Designing a minibinder against a CENP-V/GFA domain-containing protein

This site on a CENP-V/GFA domain-containing protein from Actinomycetes mixes nonpolar side chains with polar groups and exposed backbone, spread over strands and loops. A binder has to cover the greasy parts without burying the polar ones unpaired.

The target sequence is: MSKYQGHCACGAVTYGFDDDPSFVANCHCTDCKRASGGEMATFALVSESDFTVKGETRSFPYPKNTETCAGNGLDRVFCVTCGSRVYTNNLADFPGGVFVQEGSLDGLDQWLPPQVEIFTWSRRPWMPALPVPQYDHGVPATADA

The starting design, a helical minibinder of 63 residues, is: SKSYEELVELAIAGKASFEELKELAKMMKENGLNYVGYLIFLSKKHGPKYERYADRILKELNQ

This is the structural model for those sequences.
């Protein structure tokens, strides 16, 4: 049994991973809003080699878009039965990585708190910022380089 | 020389040498990909050795 487990709304798609995520972010980009139907998404970056998934899914490709977390491209994956977005893969900027939709995790709600907020240029004006680093687009290449 | 896919596989496994990781970063840079963010991701995944590699590569490719 994996340390972290999740599923889609109907339960037909399940996934698991054991390693703690490399990072967890709140993303306010417009692609995340449309894909989830919410005002933002929390996602965690894990290695694809540590990520197992069962059940029937379909992918929708998002082309390059520097104004959203799609970046240089990625595929958003959802359950064919209920439409829930559970993860994102084929990350052009993070080859071999997977973004897990934290809202689909089975565990405790506050177990993986976001460490950053990104694409805050499109945050809804009524949503307050969390007390974590804020980036109007993606996390800069390197602050100290 | 190794392909892009082979270099990614080595990097994810934590088995890429410094030169292999640098070559991967160069390929990403040449294709307009976020090689800096990727090096940070790998350093968090694999720890101090890859953190040191990433620091050196970023200094060498600092464009």

Every structure and every effect on binding here is a computed estimate, plausible but not measured.

The first variant changes F to V at position 41, in the binder's third helix. As a result, predicted affinity is neither gained nor lost. The phenylalanine lies against target S22, L45 and F94; valine keeps L45 and F94 and trades S22 for F23. Binder Y4 picks up target P95, while binder K44 and K45 let go of target S22 and S47. These shifts may offset each other, and the starting sequence remains the working design.

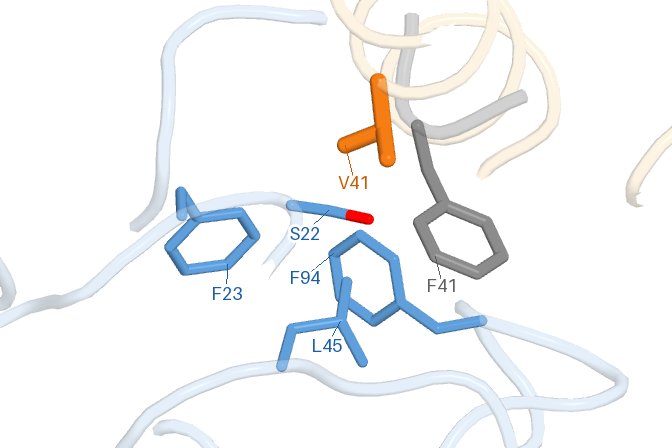
F to V at position 41, with the old side chain gray, the new one orange, and target S22, F23, L45 and F94 blue. Here and below, any dashes link polar atoms that lie close in one sampled model; only those that persist from model to model count as bonds in the text.

The variant with F to L at position 41 is predicted to bind far less avidly than the working design. The ring's contacts with target S22, L45 and F94 give way to no dependable binding arrangement. Since the smaller valine is tolerated, lost bulk alone cannot explain this.

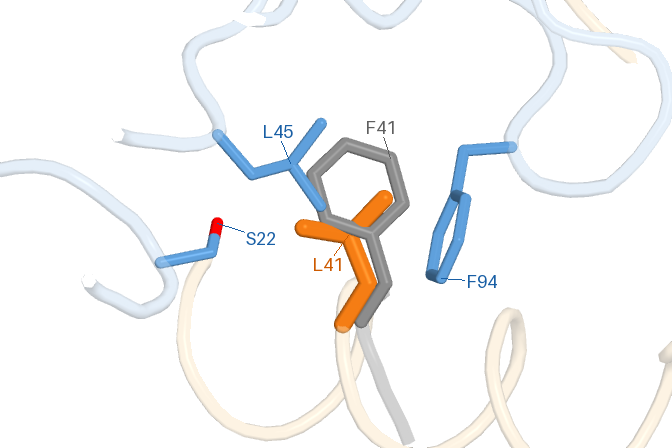
F to L at position 41, beside target S22, L45 and F94.

Once V to G at position 8 is introduced, the binder is predicted to become much weaker. This first-helix valine rests on target P95, and without it the binder has no reliable placement. Glycine removes the nonpolar side chain and may also loosen the helix.

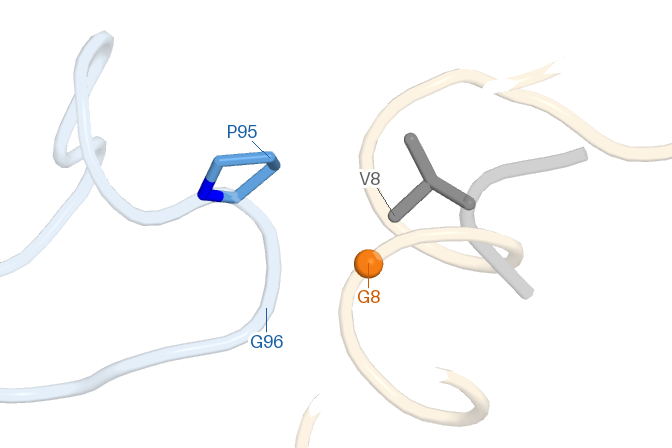
V to G at position 8, near target P95 and G96.

L to H at position 33, in the binder loop before the third helix, is computed to be unfavorable for binding. Leucine sits against target N72 and A92, whereas the histidine complex is too uncertain to read. The more polar ring may cover this patch less well.

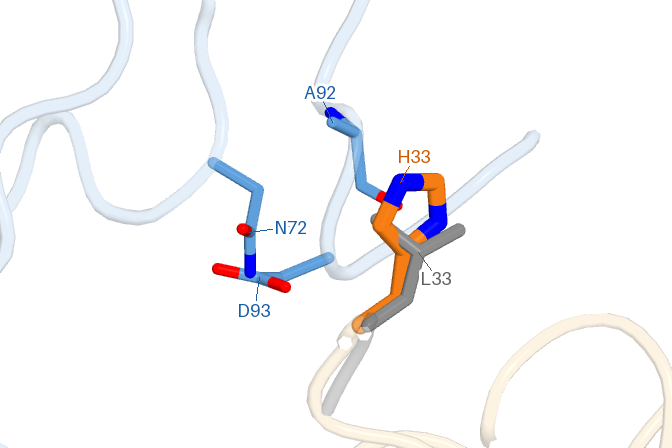
L to H at position 33, with target N72, A92 and D93.

Y to I at position 38, in the third helix, is expected to lower affinity sharply. Tyrosine covers target F94 and P95 and hydrogen bonds to the P95 backbone. Isoleucine has neither the flat ring nor a side-chain donor, which probably explains why no convincing complex emerges.

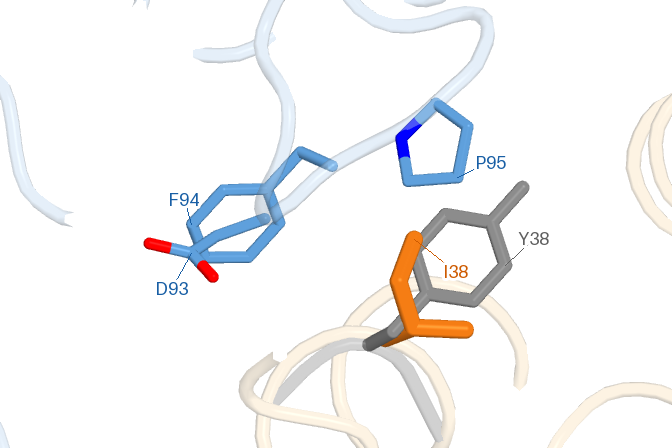
Y to I at position 38, overlaid on the earlier design's pose, with target D93, F94 and P95.

As a result of M to R at position 28, in the second helix, the binder gains predicted affinity. Methionine leans on target P95; arginine instead hydrogen bonds to the backbone of target D93, a natural job for its long, donor-rich side chain. Binder I12 now reaches target P95, perhaps making up for the methionine. The binder loop also rearranges: G32 and L33 loosen from target N72, and N34 trades its backbone bond to target D93 for a bond to the target P140 backbone and contact with target A141. The mutation is carried forward.

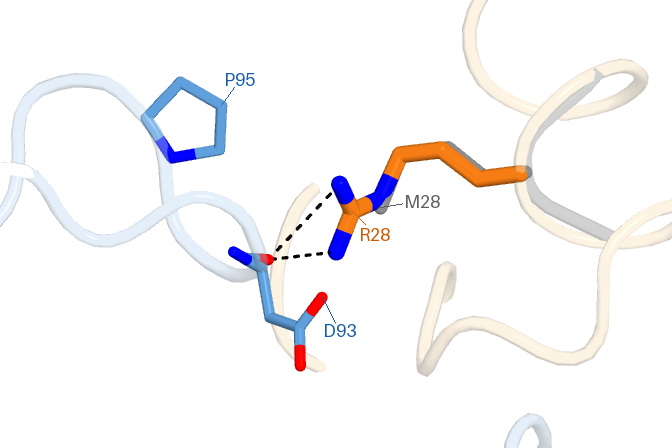
M to R at position 28, with the old binder overlaid on the new pose, near target D93 and P95.

The variant with L to Y at position 33 is predicted to bind more avidly than the working design. Leucine by now only grazes target N72, D93 and A141, while tyrosine settles against N72, A92 and D93, apparently filling the space better. Binder G32 regains its backbone bond to target N72, and binder V36 and K44 meet target A141 and S22, although binder N34 loses target P140, A141 and A143. Y33 joins R28 in the working design.

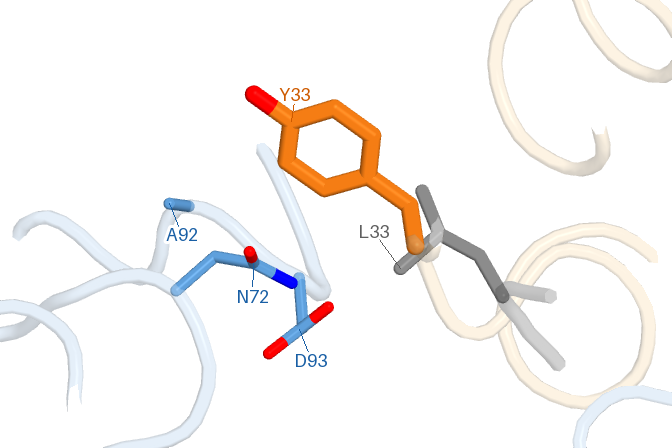
L to Y at position 33, beside target N72, A92 and D93.

Once F to M at position 41 is introduced, the modelled binder becomes far weaker. The phenylalanine now spans target L45, S47, G96 and G97, and methionine yields no trustworthy pose. A flexible chain may fit this surface less well than a rigid ring.

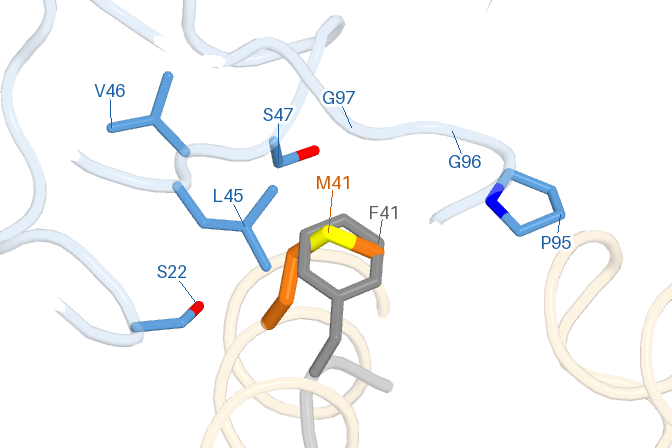
F to M at position 41, with target residues including L45, S47, G96 and G97.

R to K at position 28 is predicted to be strongly unfavorable for binding. Arginine bonds to the target D93 backbone, but with lysine the binder cannot be placed with confidence. Both are positive, so the reach and hydrogen-bonding geometry of arginine seem to matter beyond its charge.

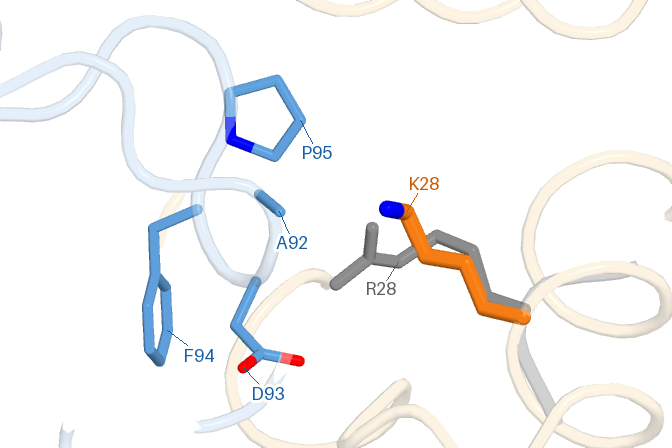
R to K at position 28, overlaid on the earlier design's pose, with target A92, D93, F94 and P95.

F to S at position 41 is expected to lower affinity greatly. No clear docking replaces the ring's fit against target L45, S47, G96 and G97. Small, polar serine presumably leaves that surface uncovered.

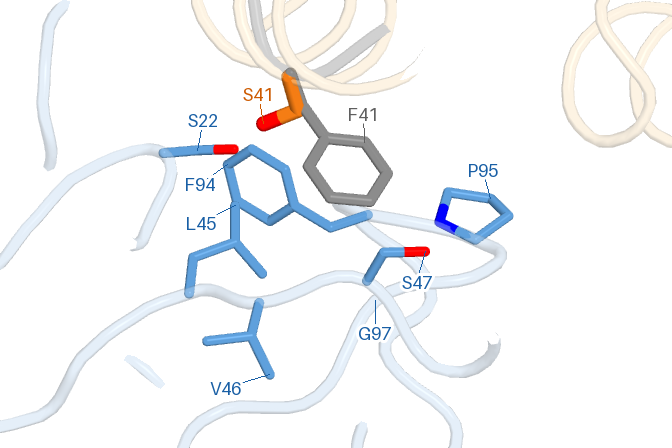
F to S at position 41, overlaid on the earlier design's pose, with target residues including L45, S47, F94 and G97.

With L to I at position 58, in the fourth helix, computed affinity is neither gained nor lost. Leucine only brushes target A143, and isoleucine makes no lasting contact, as befits a peripheral position. Binder Y33 loses contact with target D93 at no evident cost. The working design keeps leucine.

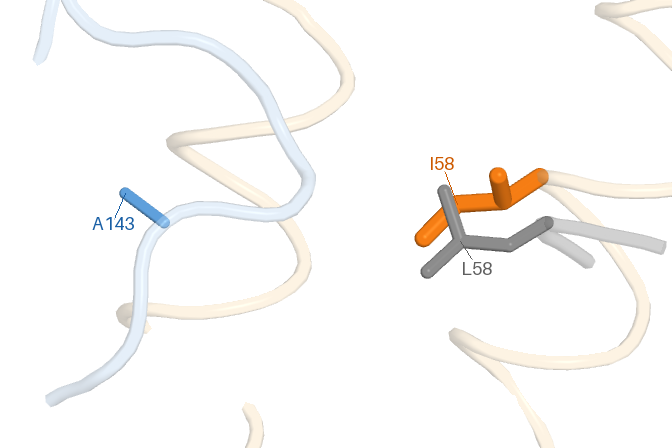
L to I at position 58, near target A143.

The variant with K to T at position 44, in the third helix, is expected to bind about as well as the working design. Lysine lies against target S22, and threonine hydrogen bonds to it. Binder F41 and K45 add contacts with target F94 and S47, yet these bring no clear benefit, and lysine stays.

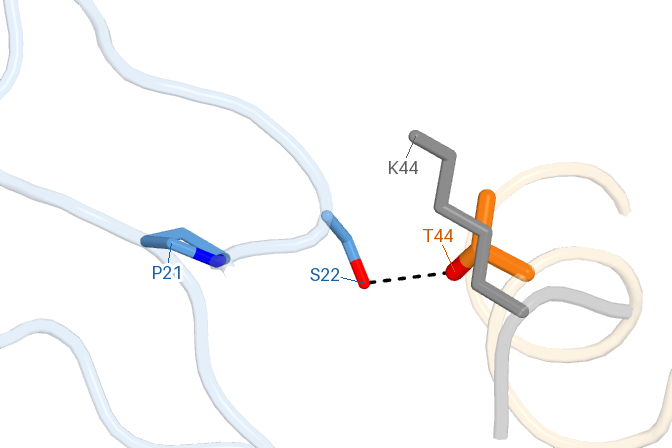
K to T at position 44, beside target P21 and S22.

Once Y to H at position 33 is introduced, the binder is predicted to become weaker. Histidine keeps target N72 and hydrogen bonds to target D93, but gives up tyrosine's packing against A92 and D93. The new bond apparently does not repay the lost coverage.

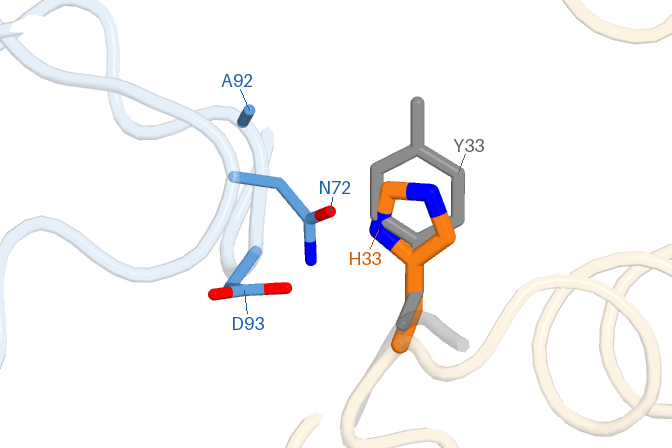
Y to H at position 33, with target N72, A92 and D93.

Y to N at position 33 is unfavorable for modelled binding. Asparagine also bonds to target D93, but retains none of the ring's packing, and binder G32 loses its backbone bond to target N72. Again, broad contact seems worth more here than a polar link.

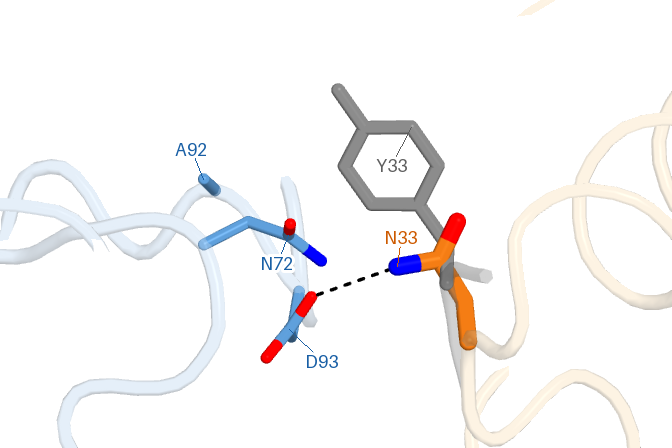
Y to N at position 33, near target N72, A92 and D93.

Y to H at position 35, in the third helix, is expected to raise affinity. Tyrosine presses on target A141, which histidine only skims. Neighboring binder N34 now contacts A141 and bonds to the target V139 backbone, while binder G32 loses its bond to target N72 and binder Y33 leaves target A92. The smaller ring may let N34 approach, though the contacts alone do not explain a net gain. H35 enters the working design.

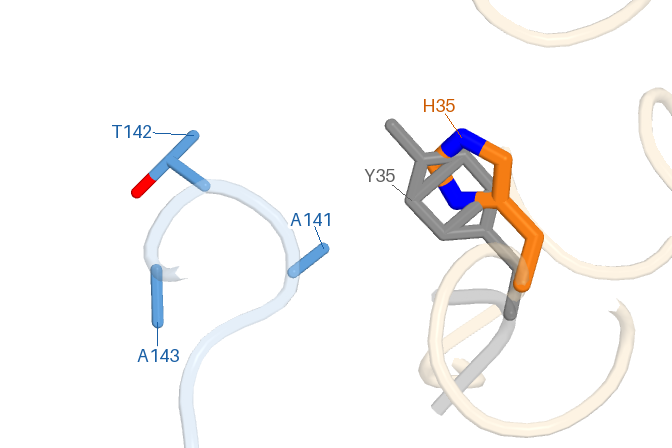
Y to H at position 35, beside target A141, T142 and A143.

As a result of Y to L at position 33, which restores the starting residue, predicted affinity drops. Tyrosine touches target N72 and D93, but leucine reaches only N72, suggesting that the larger ring still matters alongside binder H35.

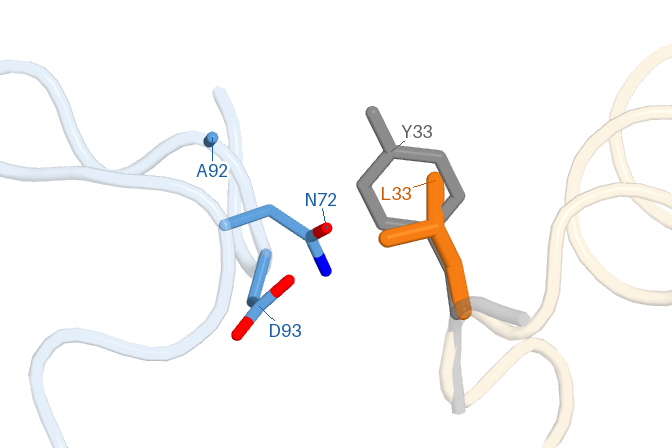
Y to L at position 33, with target N72, A92 and D93.

The variant with Y to W at position 38 is predicted to bind about as well as the working design. Tryptophan, also an aromatic donor, preserves the contacts with target F94 and P95 and the bond to the P95 backbone. Binder R28 adds a bond to the target A92 backbone, binder G32 bonds to target N72 again, and binder Y33 shifts from target D93 to A92. The two rings appear to do the same job, and tyrosine stays.

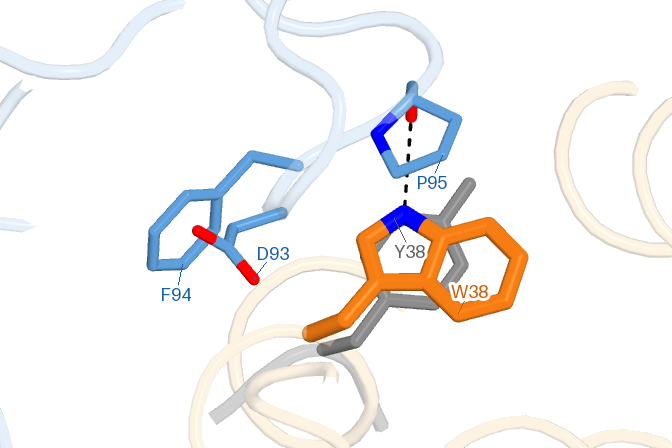
Y to W at position 38, near target D93, F94 and P95.

The best design combines M to R at position 28, L to Y at position 33 and Y to H at position 35. It is predicted to bind far better than the start, with a confidently modelled interface.

Its sequence is: SKSYEELVELAIAGKASFEELKELAKMRKENGYNHVGYLIFLSKKHGPKYERYADRILKELNQ

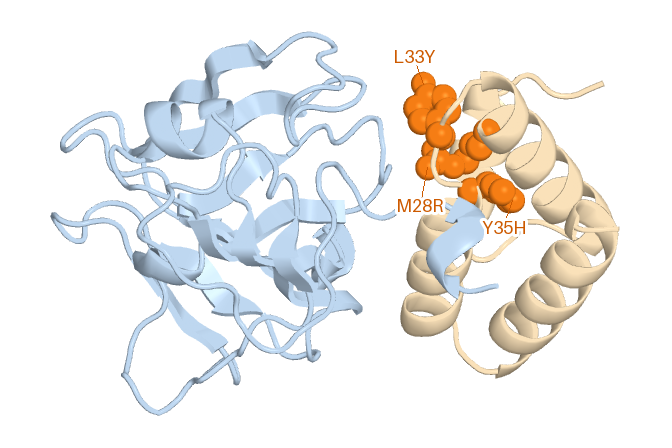
The whole final complex, with the target pale blue, the binder pale orange, and side chains that differ from the start as orange spheres.

The predictions favor a binder that covers the target loop from A92 to G96 and hydrogen bonds to its backbone. On the binder, that means arginine at 28, an aromatic donor such as tyrosine or tryptophan at 38, and nonpolar contact from V8, accompanied by the untested I12. Position 33 does best with the broad ring of tyrosine, whereas position 35 prefers histidine to tyrosine. Phenylalanine suits position 41, over target L45; valine matches it in the starting design, but hydrophobicity alone is not enough. Positions 44 and 58 each tolerate the one substitution tried.

The predictions disfavor glycine at 8, lysine at 28, isoleucine at 38, leucine, methionine or serine at 41, and smaller side chains at 33, even those that add a hydrogen bond.